User: I have a 65-residue minibinder for allene-oxide cyclase from Bryopsida.

Target: MAARGASPGHVQELFVYEINERDRGSPVFLPFGGKKQPGTDAHVNSLGDLVPFSNKIYDGSLKTRLGITAGLCTLISHSDQKNGDRYEALYSFYFGDYGHISVQGPYITYEDSYLAITGGSGIFAGCYGQAKLHQIIFPFKLFYTFYLQGIKKLPEALCAPCVPPSPSVAPADEAKQCLPNHVAPNFTK

Starting design: MTKEELYNSPEFKKEVEETAEFLRDIDFEAEVDPDEAGVINAKGDFDNRPFKKVLEPGYQYIEFV

Predicted starting complex, target first:
Amino acid sequence: MAARGASPGHVQELFVYEINERDRGSPVFLPFGGKKQPGTDAHVNSLGDLVPFSNKIYDGSLKTRLGITAGLCTLISHSDQKNGDRYEALYSFYFGDYGHISVQGPYITYEDSYLAITGGSGIFAGCYGQAKLHQIIFPFKLFYTFYLQGIKKLPEALCAPCVPPSPSVAPADEAKQCLPNHVAPNFTK
Amino acid sequence: MTKEELYNSPEFKKEVEETAEFLRDIDFEAEVDPDEAGVINAKGDFDNRPFKKVLEPGYQYIEFV
């Protein structure tokens, strides 16, 4: 392949699984929108609700624990027809010694979302492009395709063959246990 | 294909069972509803609040009970 290195038109795909294994106290739901069902104290999802979160991430092969997500979803609107919500999201993916990728844009509970890649650090310094967010099992199991531009060729360790997303695929036990050779260097805990 | 045929397909039933197994793997008490197609009845360890994970062909959501 005769690529020109960090050419603006050259796109590299990076696959990442995000899984809420329910052992990080995530998410925190802050009902700051303040909307209630008429005549009750029952919360109604509405503009102003905030959802700080941090979940575990694994590589596309599900054999390597990479690190975590960390960030915030701000609830924008609820749809009764869709039984779901639209959030505005601002968050990062931390890959231990590799660095981080930041994203901003929609987090939609009922369809795929495309977020802007707003930058990164480490091997991701200078990156741009977009991330596709797919809800495998909302809200606990998500799959990302990063369309990365502006950086050098990704290390082979991040490019193991992707397992196609489905409800049944799961991280290897060794990756879940963060065993040696099943983690990114100094993976983000 | 009718709505009933889609909900009774082997592919959809497999998706429902796999989703229920994932929920159990992350420590929910989860059971596929025997009477409502696509519904998984679940509850967790905080408040032990019951919810339904609802699947439709190509669509999904959560409903608190």

How does the design sit on the target?

Advisor: All structures and effects here come from computer predictions, not from measurements. The binder's second helix lies along a largely hydrophobic patch. Its Phe22 meets target Ile19, Ile137, Phe140 and Lys141, its Thr19 touches target Ile137, and its Glu15 and Glu18 reach target Pro167. Binder Leu23, Ile26 and Phe28 gather around target Phe140.

From the binder's strands, Lys53 and Gln60 hydrogen-bond to the target backbone, while Tyr59, Tyr61 and Ile62 add side-chain contacts. Each step is compared with the parent sequence, meaning the best design up to that point.

User: True or false: with L23I, the binder no longer binds as well as the parent sequence.

Advisor: True, it is predicted to bind far less well. Binder Leu23 rests against target Phe140, and with isoleucine there is no reliable placement of the binder. Branching closer to the backbone may fit this helix position poorly, though an uncertain structure cannot confirm that. Leu23 stays.

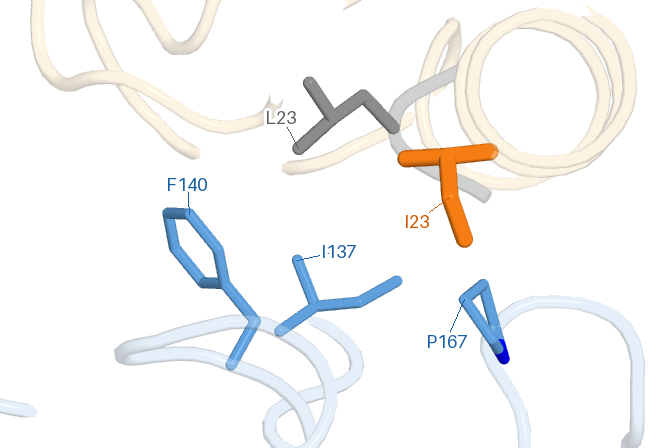
L23I laid onto the earlier pose, with the old side chain gray, the new one orange, and target Ile137, Phe140 and Pro167 blue. Only one of the repeated predictions is pictured each time, with dashes for its possible hydrogen bonds; the text follows the consensus of the predictions, so the two can differ.

User: Q60G: good idea or bad idea for binding?

Advisor: Bad idea; predicted binding drops sharply. Gln60, in the binder's fourth strand, hydrogen-bonds to the backbone of target Gln135, Ile136 and Phe138 and lies against Ile137 and Phe138. Glycine has no side chain to do this and may also loosen the strand, which could explain why no dependable pose emerges. Gln60 is kept.

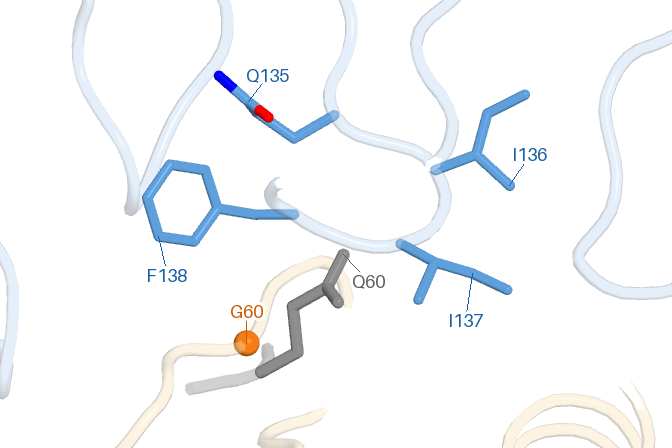
Q60G beside target Gln135, Ile136, Ile137 and Phe138.

User: How does T19I fare against the parent sequence?

Advisor: It fares better in the prediction. Binder Thr19 touches only target Ile137, whereas isoleucine at this helix position reaches both Ile137 and Pro167. Trading a hydroxyl for a larger hydrocarbon group probably suits these nonpolar neighbours. Elsewhere, binder Phe46 and Asp47 gain contact with target Phe29, and binder Glu18 leaves Pro167. T19I joins the parent sequence.

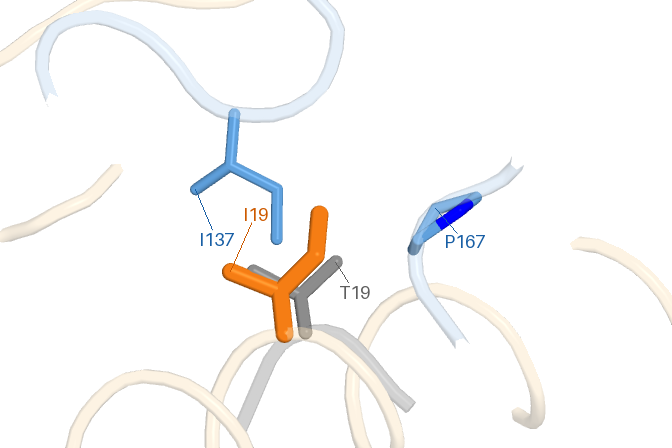
T19I with target Ile137 and Pro167.

User: Real talk, is F46L bad news for binding?

Advisor: No, the predicted news is neutral. Phe46, in a binder loop, touches target Pro27, Phe29, Pro139 and Phe140. Leucine makes no lasting contact, and binder Asp47 loses target Phe29 too. The ring apparently contributes less than its many neighbours suggest. With no gain, the substitution is not carried forward.

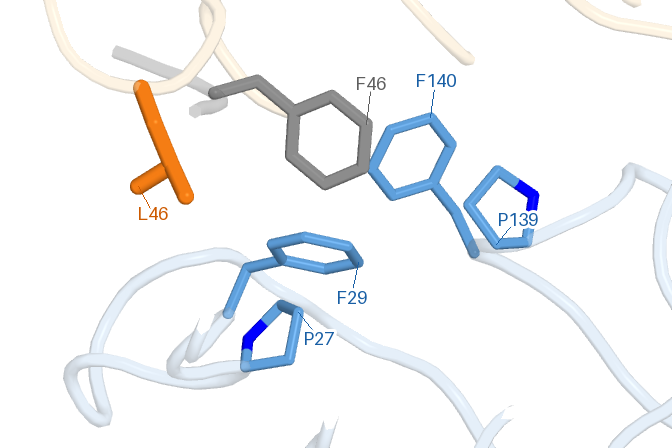
F46L with target Pro27, Phe29, Pro139 and Phe140.

User: Which direction does binding move with K53F?

Advisor: Nowhere; modelled binding stays flat. Lys53, in the binder's third strand, hydrogen-bonds to the backbone of target Phe138. Phenylalanine gives that up and leans on target Ile137, so nonpolar packing may offset the lost bond. Binder Phe46 also loses target Pro139, and binder Ile62 loses Phe138. The parent sequence is unchanged.

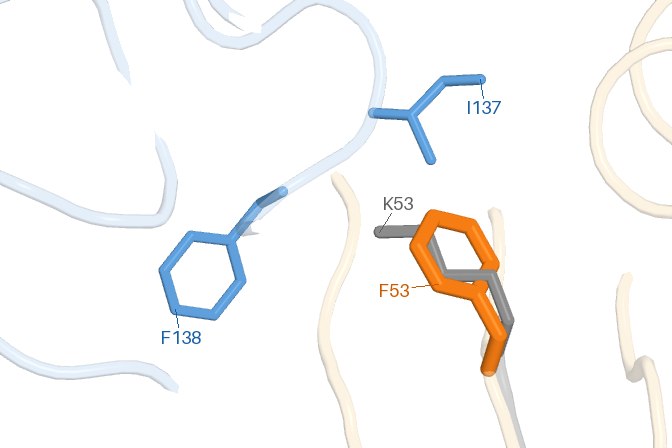
K53F near target Ile137 and Phe138.

User: Indicate whether Q60R raises, lowers or preserves binding.

Advisor: It lowers predicted binding greatly. Binder Gln60 bonds to the backbone of target Gln135, Ile136 and Phe138, but arginine keeps only the bond to Ile136. Glutamine's amide both donates and accepts hydrogen bonds, while arginine's longer side chain only donates, so it probably matches this backbone poorly. Binder Tyr61 gains a bond to target Asn83, but binder Phe22 and Phe46 lose target Ile19 and Phe29, respectively. Gln60 stays.

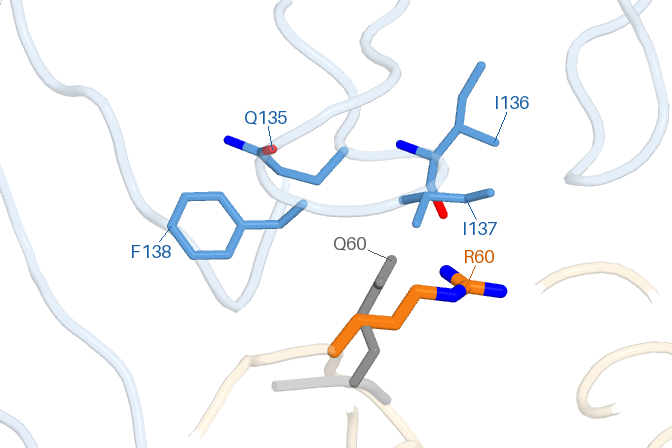
Q60R beside target Gln135, Ile136, Ile137 and Phe138.

User: True or false: with K53H, the binder falls behind the parent sequence.

Advisor: False; it is predicted to bind better. Like lysine, binder His53 hydrogen-bonds to the backbone of target Phe138. A compact, less flexible side chain may hold that bond at lower cost, while phenylalanine's ring cannot form it at all. Binder Ile62 also gains target Phe140, although binder Phe46 loses target Pro139 and binder Gln60 loses its bond to target Gln135. K53H joins T19I in the parent sequence.

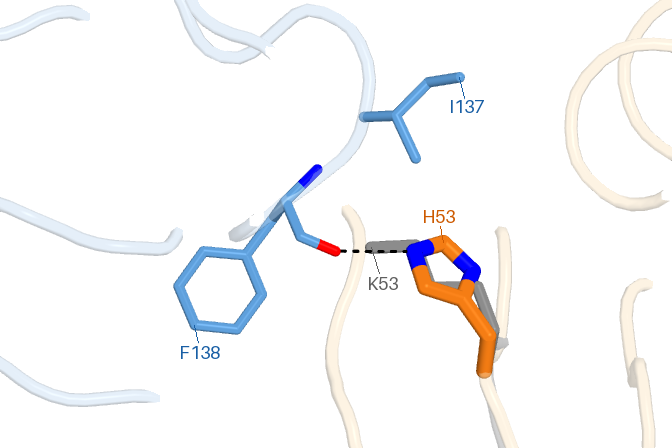
K53H near target Ile137 and Phe138.

User: Is D47R a good idea or a bad one?

Advisor: Neither, really. Computed binding holds steady. Aspartate and arginine at this binder loop position both touch target Phe29, although binder Phe46 loses its own contact with that ring. Reversing the charge changes little, which suggests that charge matters little here. Asp47 remains.

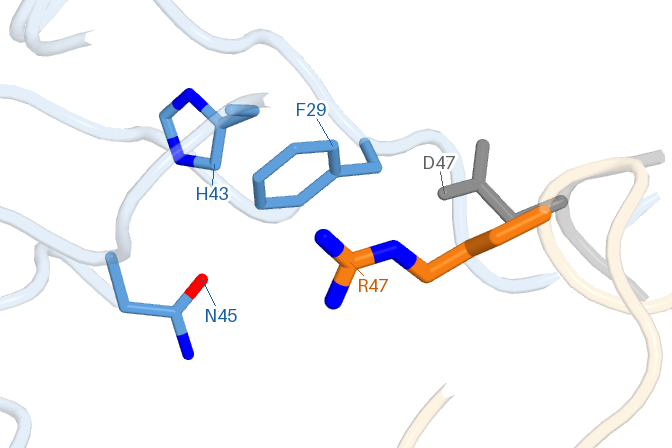
D47R with target Phe29, His43 and Asn45.

User: Briefly, how does L55Y compare with the parent sequence?

Advisor: It is predicted to fare worse. Leu55, in the binder's third strand, has no consistent target contact, and tyrosine only grazes target Pro167. Binder Glu15, Tyr59 and Ile62 lose target Pro167, Tyr110 and Phe140, respectively. Binder Tyr59 and Gln60 regain bonds to the target backbone and binder Phe46 regains target Pro139, but apparently not enough to compensate. The bulky ring may shift the interface while adding little itself. Leu55 stays.

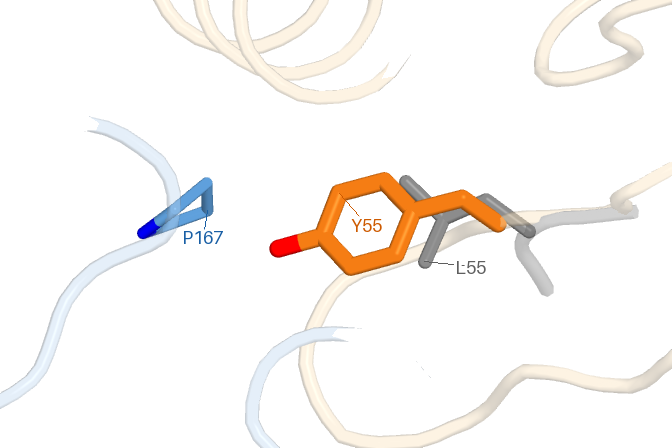
L55Y near target Pro167.

User: Is D47K bad news for binding?

Advisor: No, it is expected to be neutral. Lysine keeps the binder loop's contact with target Phe29, while binder Phe46 slips off target Pro27 and binder Gln60 loses its packing against target Phe138. As with arginine, a positive charge seems tolerated but unrewarded, and the substitution is not adopted.

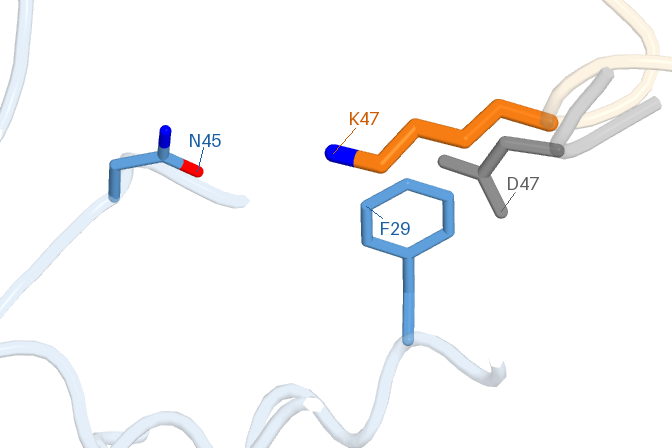
D47K with target Phe29 and Asn45.

User: Which way does binding go with F46Y?

Advisor: It stays level in the prediction. Both rings at binder position 46 lie against target Pro27, Phe29 and Phe140, and the added hydroxyl finds no hydrogen-bond partner on the target. The parent sequence keeps Phe46.

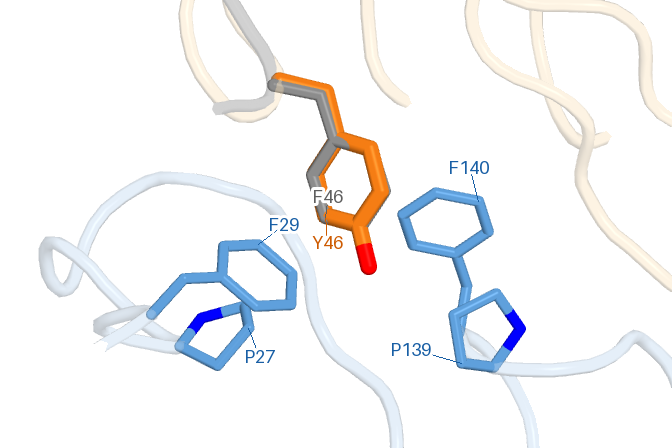
F46Y with target Pro27, Phe29, Pro139 and Phe140.

User: Does I62Y raise, lower or preserve binding?

Advisor: It lowers computed binding. Ile62, in the binder's fourth strand, sits against target Phe138, Pro139 and Phe140. Tyrosine keeps the first two and loses Phe140, while binder Glu63 gains a hydrogen bond to target Asn83. A large ring with a polar tip may fit this nonpolar surface less well than a compact aliphatic side chain. Ile62 stays.

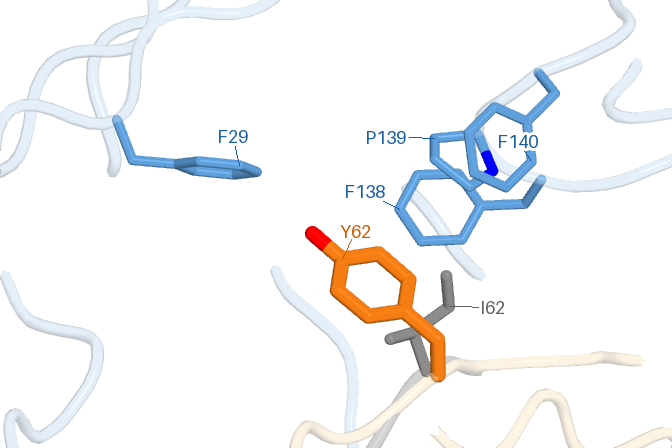
I62Y with target Phe29, Phe138, Pro139 and Phe140.

User: True or false: with Y59S, the binder no longer matches the parent sequence for binding.

Advisor: True, it is predicted to bind less well. Tyr59, also in the binder's fourth strand, rests on target Lys82 and Tyr110, whereas serine only brushes Tyr110. Both side chains carry a hydroxyl, so the loss probably reflects the ring's reach and packing surface. Tyr59 is retained.

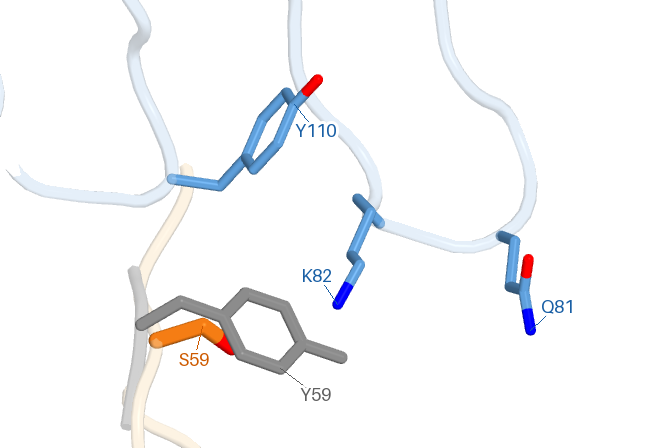
Y59S near target Gln81, Lys82 and Tyr110.

User: D27G: good idea or bad idea?

Advisor: Neither; predicted affinity holds steady. Asp27, in a binder loop, hydrogen-bonds through its backbone to target Arg22, and glycine keeps only a faint contact there. Neither that bond nor the acidic side chain appears essential. The parent sequence is unchanged.

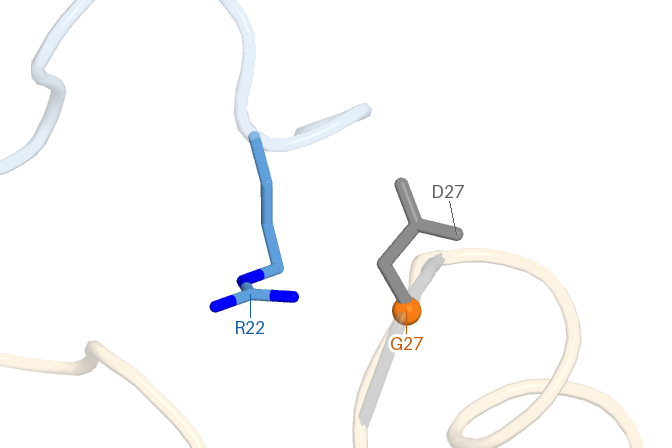
D27G beside target Arg22.

User: How does the F46P variant fare?

Advisor: About equally, by prediction. Binder Phe46 touches target Pro27, Phe29 and Phe140, while proline holds no stable contact. Binder Asp47 also loses target Phe29, and binder Phe51 and Ile62 lose target Phe140. The contacts do not explain why this costs so little, though it agrees with the leucine result. Phe46 stays.

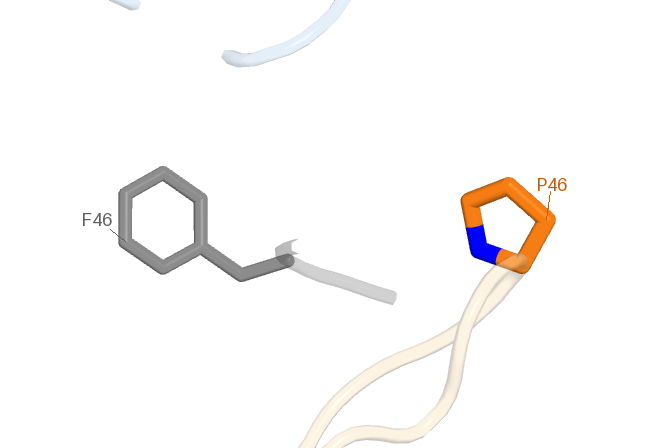
F46P with the old binder laid onto the new pose and no target residue close enough to draw.

User: Real talk, does I62L hurt binding?

Advisor: No, the modelled effect is neutral. Like binder Ile62, leucine touches target Phe138 and Pro139, but it misses Phe140. Tyrosine misses it too and fares worse, so tyrosine's penalty more likely comes from size or polarity than from that lost contact. Ile62 is kept.

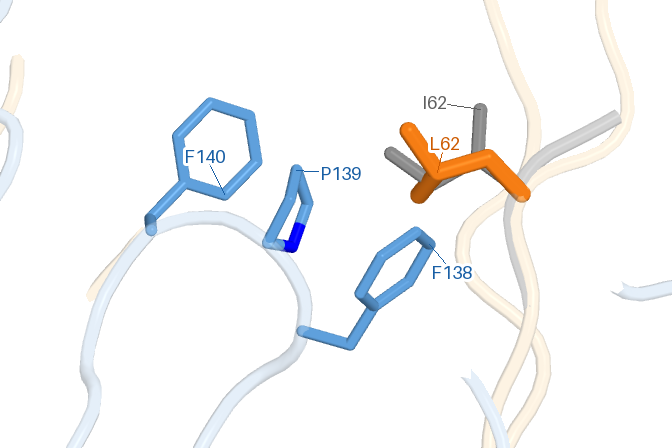
I62L with target Phe138, Pro139 and Phe140.

User: Which design is best overall?

Advisor: It is T19I/K53H, which has a confidently modelled interface and is predicted to bind far better than the starting design.

Final design: MTKEELYNSPEFKKEVEEIAEFLRDIDFEAEVDPDEAGVINAKGDFDNRPFKHVLEPGYQYIEFV

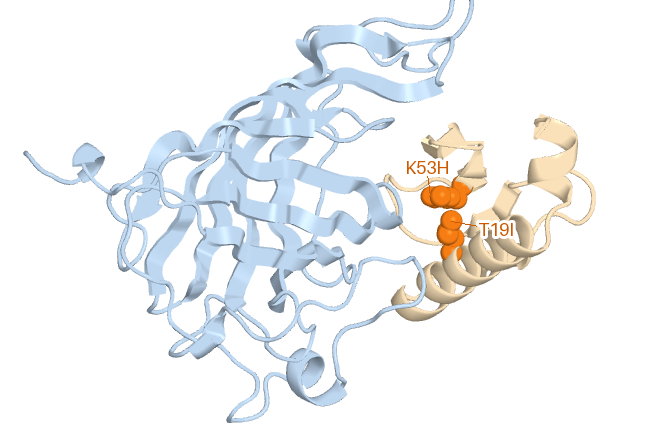
The final complex, with the target pale blue, the binder pale orange and the T19I/K53H side chains as orange spheres.

User: What does this target want from a binder?

Advisor: The predictions favor nonpolar packing around target Ile137, Phe140 and Pro167, together with hydrogen bonds to the backbone of target Ile136 and Phe138. On the binder helix, that means isoleucine at 19 and leucine at 23, alongside Phe22 and Ile26, whose roles are untested. On the binder strands, it means glutamine at 60 and histidine at 53 for the hydrogen bonds, tyrosine at 59 for its ring, and isoleucine or leucine at 62.

Binder loop positions 27, 46 and 47 accept the substitutions tried without gain, so touching the target does not by itself make a residue important. The predictions favor avoiding serine at 59 and tyrosine at 55 or 62, and above all isoleucine at 23 and glycine or arginine at 60.